# Nanobody replacements against a bacterial DUF1566 protein

The target is a bacterial DUF1566 domain-containing protein, of which the sequence here may be a single domain.

Target sequence: MKAKKIATLILTVSAVHAAAEHHQTAVADHRSAAWQIEAYSTAAPEFIGRSATIIGISGDVLREGSNGWICQSANPRPVPEAGWSSAHEAMAACHDGEGMKWMTGYMAGEKPQMTRDTFMWMLHGDMGEDNTKPAVFDKGDSTPGEWIESGPHLMLMPKDPASLAHFPTNFDTGAPYVMFSGTDYAHLMIPVTGYYQYQPESAPK

The binder is a nanobody (VHH) of 115 residues, with this starting sequence: QLQLVESGGGLVQAGGSMRLSCAASRNIFYGPTGWHRQAPGKQRELVAKIVLVVTDEADSVKGRFTISRDNTKNTVYLQMNSLKVEDTAVYYCAADDPQRKNTYWGQGTQVTVSS

The two are predicted to dock like this:
Amino acid sequence: MKAKKIATLILTVSAVHAAAEHHQTAVADHRSAAWQIEAYSTAAPEFIGRSATIIGISGDVLREGSNGWICQSANPRPVPEAGWSSAHEAMAACHDGEGMKWMTGYMAGEKPQMTRDTFMWMLHGDMGEDNTKPAVFDKGDSTPGEWIESGPHLMLMPKDPASLAHFPTNFDTGAPYVMFSGTDYAHLMIPVTGYYQYQPESAPK
Amino acid sequence: QLQLVESGGGLVQAGGSMRLSCAASRNIFYGPTGWHRQAPGKQRELVAKIVLVVTDEADSVKGRFTISRDNTKNTVYLQMNSLKVEDTAVYYCAADDPQRKNTYWGQGTQVTVSS
């Protein structure tokens, strides 16, 4: 009786691995719904991403979710003709309706109209940002020493950016830190395993 | 050179529907994009905007007009339903540069709603 339950658990883990391998073999068509659903839904833990609404590069709903989470490309740069080359390049992110308000404000250059704190997941990281100021899309335009190309992380998006004033701002300790401190877009970066993979020189010693 | 070209305007009976299109010569739709209108003798006013997938329509058209976008076609749409004579105007599409350093405008398309 107990051995059969253990074998069932092992089979469940194997099914998750097989799904991931299948997605990788279909990578050639990055404009397809299948590629985008896999790339964006995996920006959060599976218990979030599997039931999230998925928005494609065209702005269409590729999959309607049931859990109130929305996963999409958060890269502000123009979409390449062939689509994003990877989930990392897409800056795939998962967030809820409050997170959408933060994103909308940020993209519009307006103060986000939040009603509560919320969280965003980016388990594929991002293409890099200036830690001190928003809307810097190239390392060459960044304040020297402030560029960070993030790996996997969680973010807290505050209703009130001033609520984060007591957190540190340096990104090289491994601890949570505030990006865009002193602006309407201040948010808490929470590194997880692999955070420094794209910028290992910034990892804590 | 970036160009925005509106189409779909014309004459329509009150209570009717019309769809405007705005095609861009390049992908520019990662910044705010929207529709404005200007009636004779009035100031140009925002009608609808889209940022990412979030839309916002002016109170005067809310529930009647819907903005949408297809980034694969570099095109933004304005679906106008339940048209009223006061909707008569030249309609312009506009797209902001992602860094908000410049706004690109179309030449406009006339919408005339007859009673």
């Amino acid at each position: 009786m107990k051995a059969k339950k253990i074998a069932t658990l092992i089979l469940t883990v194997s099914a998750v691995h097989a799904a991931a391998e299948h997605h990788q073999t279909a990578v050639a068509d990055h404009r397809s719904a299948a590629w985008q659903i896999e790339a964006y839904s995996t920006a959060a833990p599976e218990f979030i991403g599997r039931s999230a609404t998925i928005i494609g590069i065209s702005g269409d709903v590729l999959r309607e979710g049931s859990n109130g989470w929305i996963c999409q490309s958060a890269n502000p740069r123009p979409v390449p003709e062939a689509g994003w080359s990877s989930a990392h390049e897409a800056m795939a992110a998962c967030h809820d309706g409050e997170g959408m308000k933060w994103m909308t404000g940020y993209m519009a250059g307006e103060k986000p109209q939040m009603t509560r704190d919320t969280f965003m997941w980016m388990l594929h990281g991002d293409m890099g940002e200036d830690n001190t100021k928003p809307a810097v899309f190239d390392k060459g335009d960044s304040t020297p020493g402030e560029w960070i190309e993030s790996g996997p992380h969680l973010m807290l998006m505050p209703k009130d950016p001033a609520s984060l004033a007591h957190f540190p701002t340096n990104f090289d300790t491994g601890a949570p830190y505030v990006m865009f401190s002193g602006t309407d877009y201040a948010h808490l970066m929470i590194p997880v395993t692999g955070y420094y993979q794209y910028q290992p020189e910034s990892a804590p010693k | 050179q970036l160009q925005l070209v509106e189409s779909g305007g014309g004459l329509v009976q009150a209570g009717g529907s019309m769809r405007l299109s705005c095609a861009a010569s390049r992908n520019i739709f990662y910044g705010p994009t929207g529709w404005h209108r200007q009636a004779p003798g009035k100031q140009r006013e925002l009608v609808a905007k889209i940022v990412l997938v979030v839309t916002d329509e002016a109170d005067s058209v809310k529930g009647r007009f819907t903005i949408s976008r297809d980034n694969t076609k570099n095109t933004v749409y304005l679906q106008m339903n339940s048209l009223k004579v006061e909707d008569t105007a030249v309609y312009y599409c506009a797209a902001d540069d992602p860094q908000r350093k410049n706004t690109y405008w179309g030449q406009g398309t006339q919408v005339t709603v007859s009673s």

Numbering is sequential along each chain and follows no antibody scheme. The site includes a largely nonpolar helical surface formed by target M100, M103, T104, Y106, M107 and A108, followed by G109 and E110. Strands and loops supply the rest, notably around I55 to D60, Q72 to V79 and P134 to F137. All structures and binding effects below come from computation, so laboratory measurements could tell a different story.

The starting design is the first lead, and each step is made on and compared with the current lead.

## Step 1: V53D

V53D in CDR2 is predicted to be deleterious. Binder V53 rests against target I55 and M100, whereas the aspartate variant cannot be placed reliably. A charge probably sits poorly against these nonpolar side chains, which cannot replace the water it would shed.

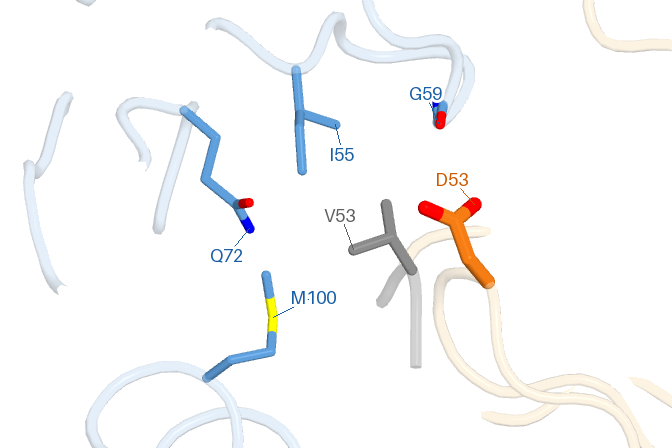
V53D with target I55, G59, Q72 and M100, showing the old side chain in gray, the new one in orange and target residues in blue. Throughout, dashed lines are the polar contacts of just the one model drawn; only those that persist from model to model count as bonds in the text.

## Step 2: K101R

With K101R in CDR3, predicted affinity stays about level, and the replacement is not kept. Neither side chain makes a lasting contact with the target, and both are positively charged, so the interface has little to respond to.

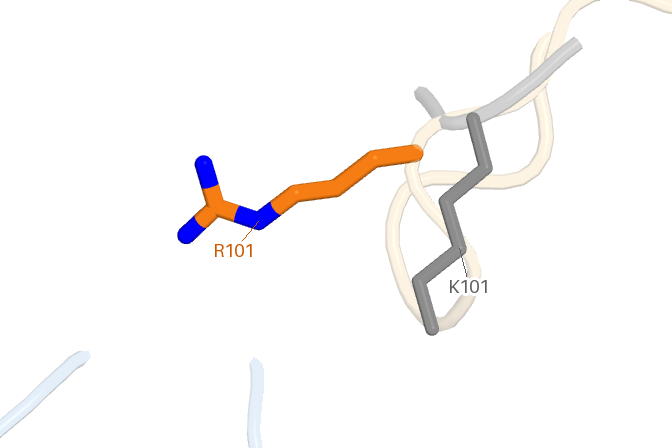
K101R, with no target residue near enough to draw.

## Step 3: Q99I

Q99I in CDR3 is inferior by the score. The glutamine lies against target F137, and with isoleucine the binding mode becomes uncertain. Although a nonpolar residue might seem suited to an aromatic neighbour, isoleucine is shorter, branches near the backbone and lacks the amide. Any of these differences could matter.

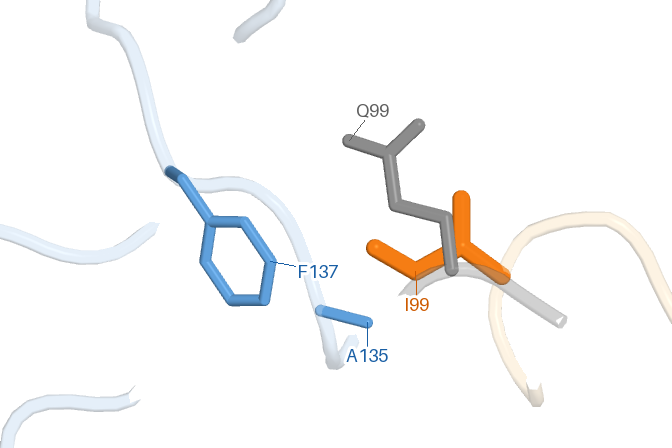
Q99I beside target A135 and F137.

## Step 4: P32W

Predicted affinity falls with P32W in CDR1. Proline meets target A108 on the helix, while the tryptophan variant has no dependable placement. Contact with an alanine implies a close approach, which likely leaves too little room for an indole ring.

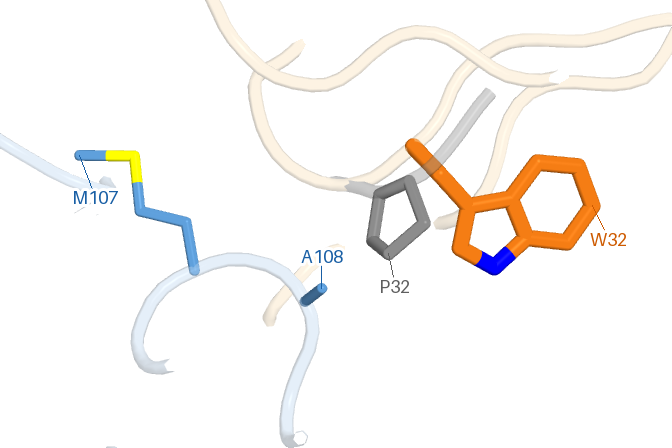
P32W beside target M107 and A108.

## Step 5: R100S

The CDR3 replacement R100S is predicted to be deleterious. Arginine lies along target A108 and G109 at the end of the helix, and no clear complex emerges with serine. The short side chain may fail to reach that surface, and it also gives up the positive charge.

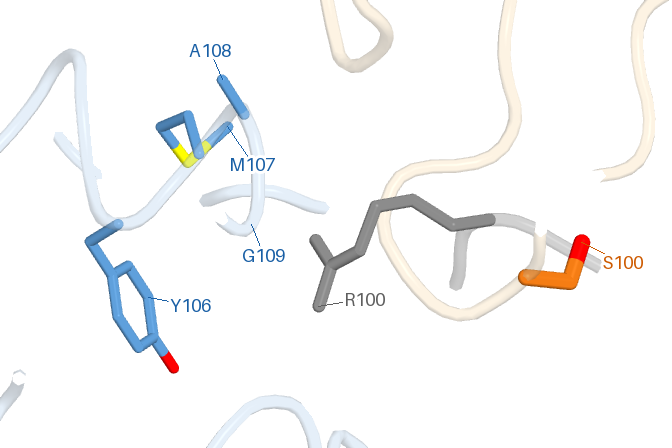
R100S laid onto the earlier design's pose, with target Y106, M107, A108 and G109.

## Step 6: V54T

V54T in CDR2 lowers predicted affinity. Valine touches target M100 and T104, but the threonine variant's position is unresolved. The two residues have nearly the same shape, so the likely cost is a hydroxyl where the surface prefers a methyl group.

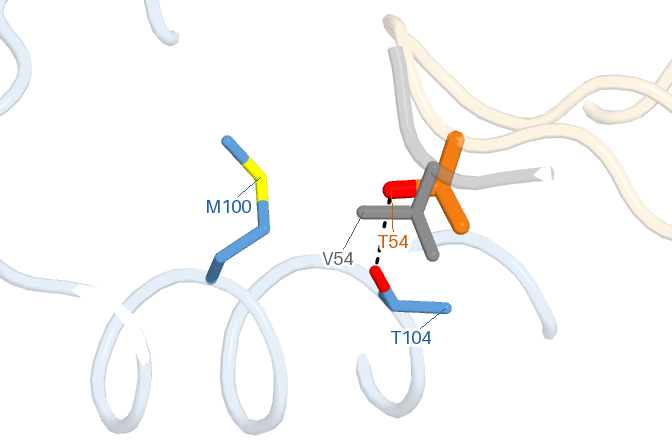
V54T beside target M100 and T104.

## Step 7: V51W

By the score, V51W in CDR2 is inferior to the current lead. Valine nestles among target T104, M107 and A108, and tryptophan yields no trustworthy arrangement. Its bulk plausibly holds the binder away from the helix.

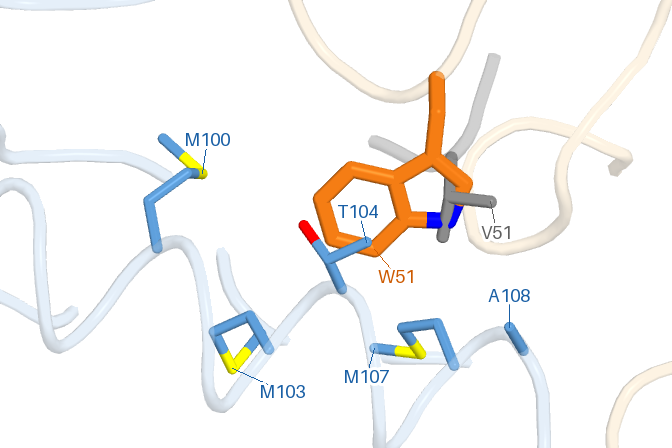
V51W with target M100, M103, T104, M107 and A108.

## Step 8: V51Y and L52Y

Together, V51Y and L52Y are predicted to be deleterious. Binder V51 covers target T104, M107 and A108, and binder L52 meets M103 and M107. With both tyrosines, the docking is uncertain. Crowding is a reasonable explanation, though the loss cannot be assigned to either replacement alone. The starting design remains the current lead.

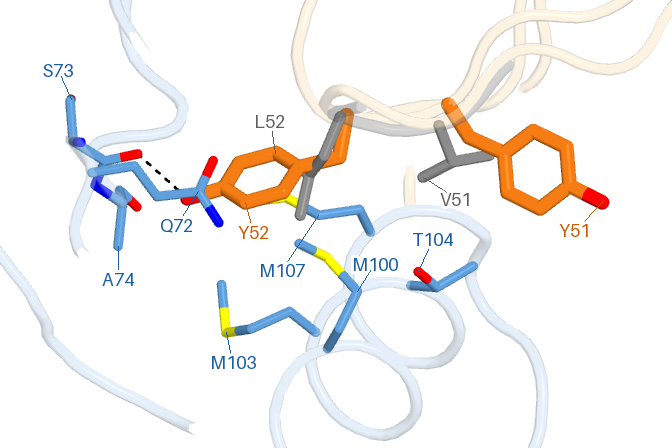
V51Y and L52Y with target Q72 to A74, M100, M103, T104 and M107.

## Step 9: P32V

P32V is predicted to be beneficial and is carried forward. Valine contacts target A108 just as proline does, so the contacts alone do not explain the gain. Unlike tryptophan, valine keeps the position compact, and it may help by releasing the backbone from proline's ring.

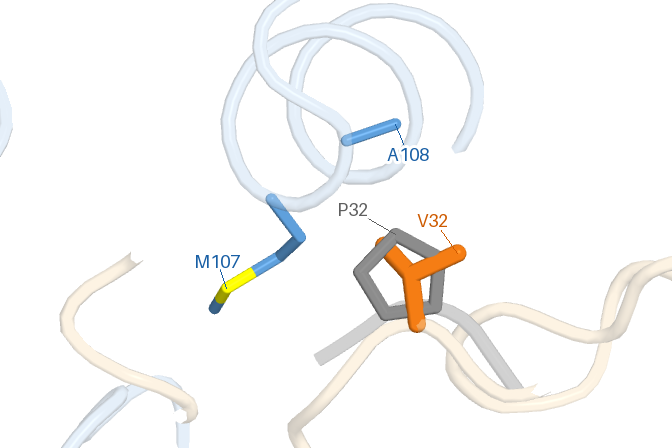
P32V beside target M107 and A108.

## Step 10: G31Y

Predicted affinity rises sharply with G31Y in CDR1, which joins P32V in the current lead. Neither glycine nor tyrosine holds a steady contact with the target, and the gains appear elsewhere in the loop. Binder N27 now touches target S58 and hydrogen bonds to its backbone, while binder Y30 bonds to the backbone of target S73. The effect seems indirect: replacing a flexible glycine may settle CDR1 into a shape that presents its other residues better.

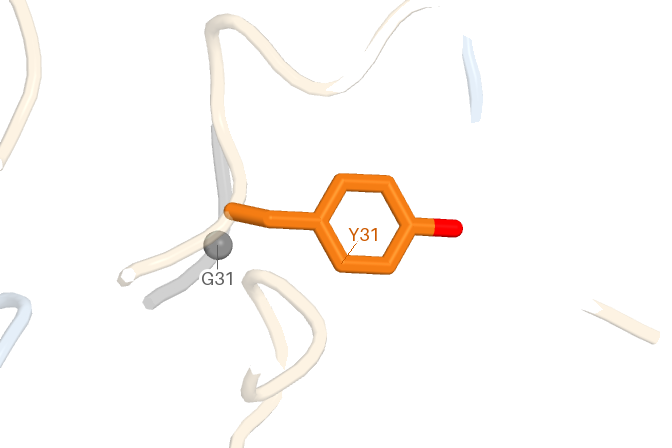
G31Y, with no target residue close enough to be shown.

## Step 11: R100G

R100G is far inferior by the score. In the current lead, arginine hydrogen bonds to the backbone of target Y106, whereas glycine only grazes M107. The binder shifts: its P98 meets target M107, and its Q99 leaves target R77 and F137 for A135. Arginine appears to anchor CDR3 in this design, and glycine's flexibility may add to the loss.

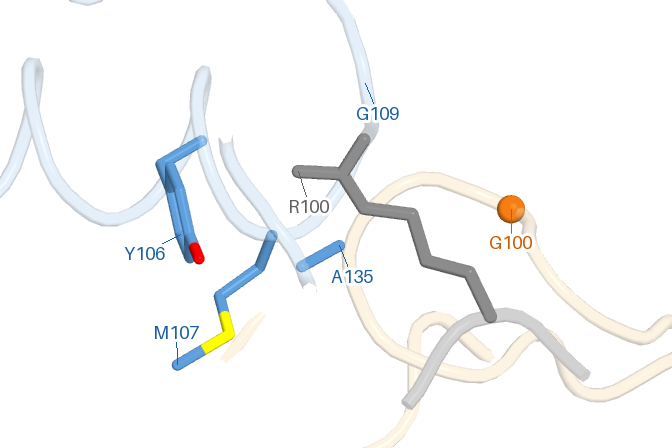
R100G with target Y106, M107, G109 and A135.

## Step 12: V54S and R100G

Combining V54S with R100G makes predicted affinity fall steeply. In the current lead, V54 rests on target T104 and R100 bonds to the backbone of target Y106, but the double variant has no reliable bound structure. R100G is already very costly alone, so this step says little about the serine.

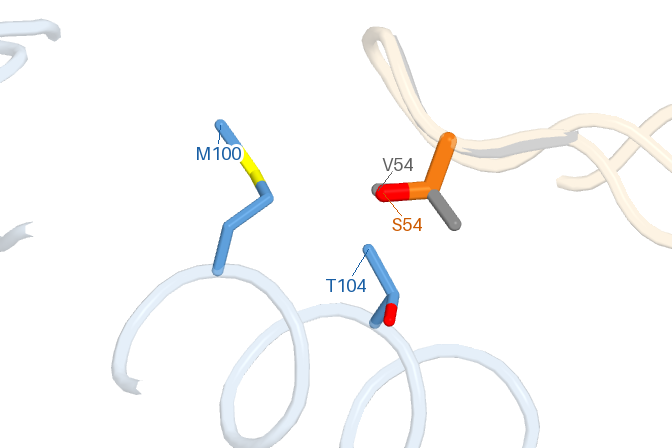
V54S in the variant laid onto the earlier design's pose, with target M100 and T104.

## Step 13: V54S

On its own, V54S is predicted to be strongly deleterious. Serine still touches target T104, as valine does, but binder V32 and V51 both lose target M107, and binder N27 loses its bond to the S58 backbone. A new bond from binder R100 to the backbone of target A108 does not compensate. Read alongside V54T, this suggests that valine's fully nonpolar side chain helps seat the binder on the helix.

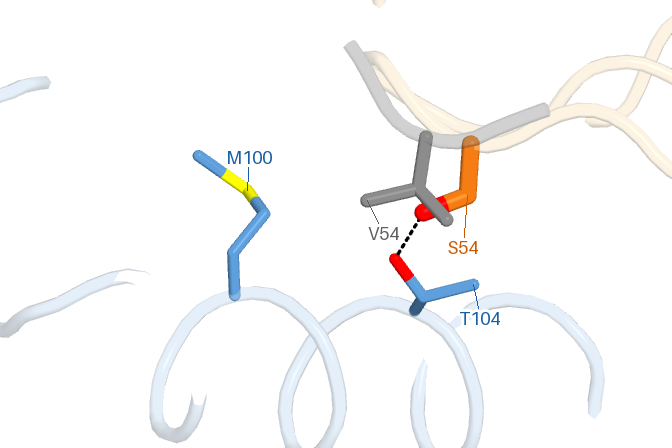
V54S beside target M100 and T104.

## Step 14: L52N

L52N in CDR2 brings a large fall in predicted affinity. Leucine in the current lead spans target M100, M103, T104 and M107, and the asparagine variant cannot be positioned with confidence. Asparagine is roughly similar in size, so its polar amide is the probable mismatch with this methionine-rich patch.

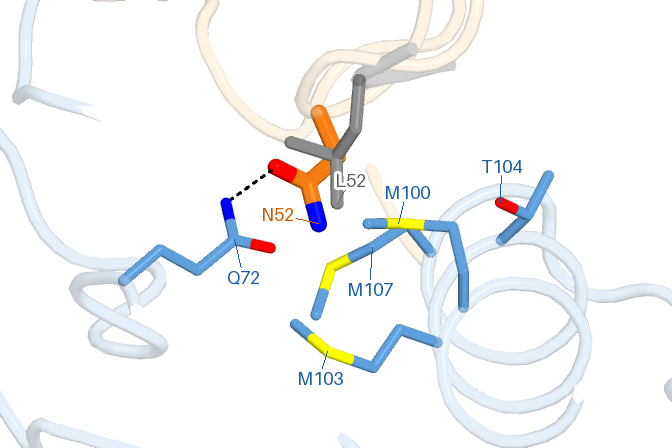
L52N with target Q72, M100, M103, T104 and M107.

## Step 15: D97E and K101R

The CDR3 pair D97E and K101R is superior by the score, and both enter the current lead. Aspartate has no stable contact, while the longer glutamate brushes target M107. Lysine only skims target D138, while arginine lies against A135 and F137 and hydrogen bonds to the A135 backbone. Its flat guanidinium group suits both aromatic rings and backbone carbonyls.

Elsewhere, binder N27 leaves target S58 to bond with the I57 backbone, binder N71 bonds to the S58 backbone, and binder Y30 reaches target V79. Binder L52 loses target T104. Although arginine makes the more obvious contacts, K101R alone is neutral by the score in the starting design, and neither replacement is tested singly in this background. The credit belongs to the pair.

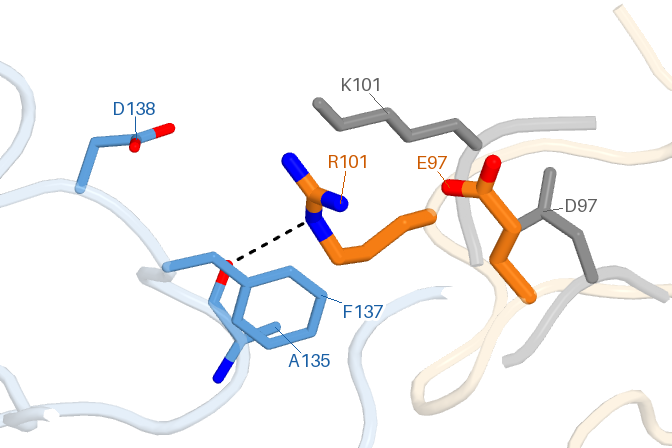
D97E and K101R with target A135, F137 and D138.

## Step 16: R100G

On this lead, R100G is predicted to be neutral and is not kept. Arginine here bonds to the backbone of target A108 and forms a salt bridge with E110. Glycine makes no persistent contact, and binder N71 also loses its bond to target D60. These losses do not explain the level result. One reading of the contrast with step 11 is that CDR3, now carrying E97 and R101, has another anchor.

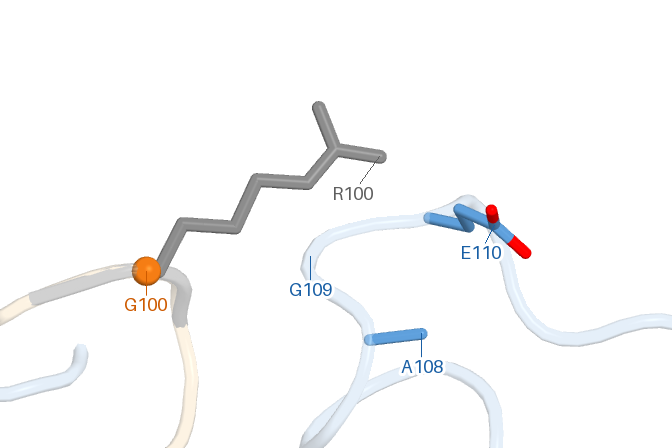
R100G with target A108, G109 and E110.

## Step 17: R100K

R100K leaves predicted affinity essentially unchanged, so arginine stays. Lysine keeps the charge but only grazes target M107 and A108, without the backbone bond or the E110 salt bridge. The bond from binder N71 to target D60 again disappears. These polar contacts seem to add little in this background, perhaps because water competes well for them.

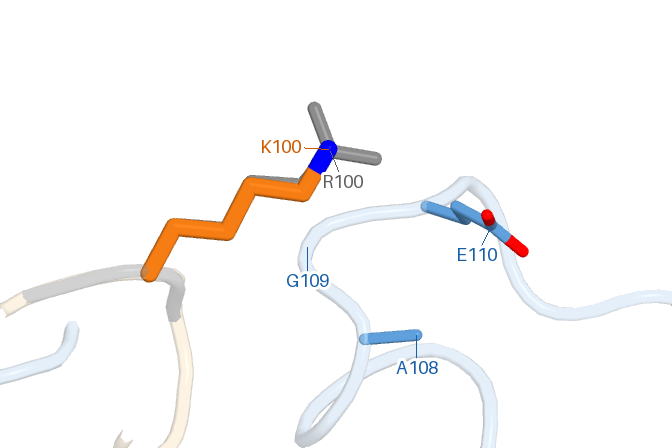
R100K with target A108, G109 and E110.

## The design with G31Y, P32V, D97E and K101R

The best design of the series is the lead from step 15: QLQLVESGGGLVQAGGSMRLSCAASRNIFYYVTGWHRQAPGKQRELVAKIVLVVTDEADSVKGRFTISRDNTKNTVYLQMNSLKVEDTAVYYCAADEPQRRNTYWGQGTQVTVSS

It is far superior to the starting design by the score, and its interface is modelled with confidence.

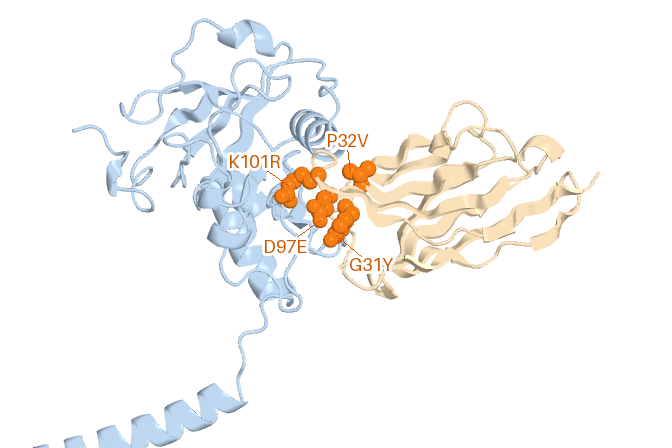
The whole final complex, with the target in pale blue, the binder in pale orange and side chains that differ from the start as orange spheres.

## What this target wants from a binder

The predictions favor compact, nonpolar side chains against the target helix from M100 to A108. Binder V32, V51, L52, V53 and V54 carry this part of the interface. In CDR1, the favored design has tyrosine rather than glycine at 31, probably for loop shape, while N27 and Y30 bond to the target backbone and F29 lies against target I55, S58 and G59. Binder K49 pairs with target E110, though its contribution is untested.

In CDR3, the predictions favor E97 together with R101, whose side chain reaches target A135 and F137. They also prefer glutamine to isoleucine at 99, where the final design hydrogen bonds to target Y185 and the Y106 backbone. Arginine at 100 matters before E97 and R101 are present, but with them glycine or lysine is tolerated.

The predictions argue against charged or polar residues at binder positions 52 to 54, against tryptophan at 32 or 51, and against paired tyrosines at 51 and 52. They also discourage shortening R100 unless CDR3 has another hold on the target.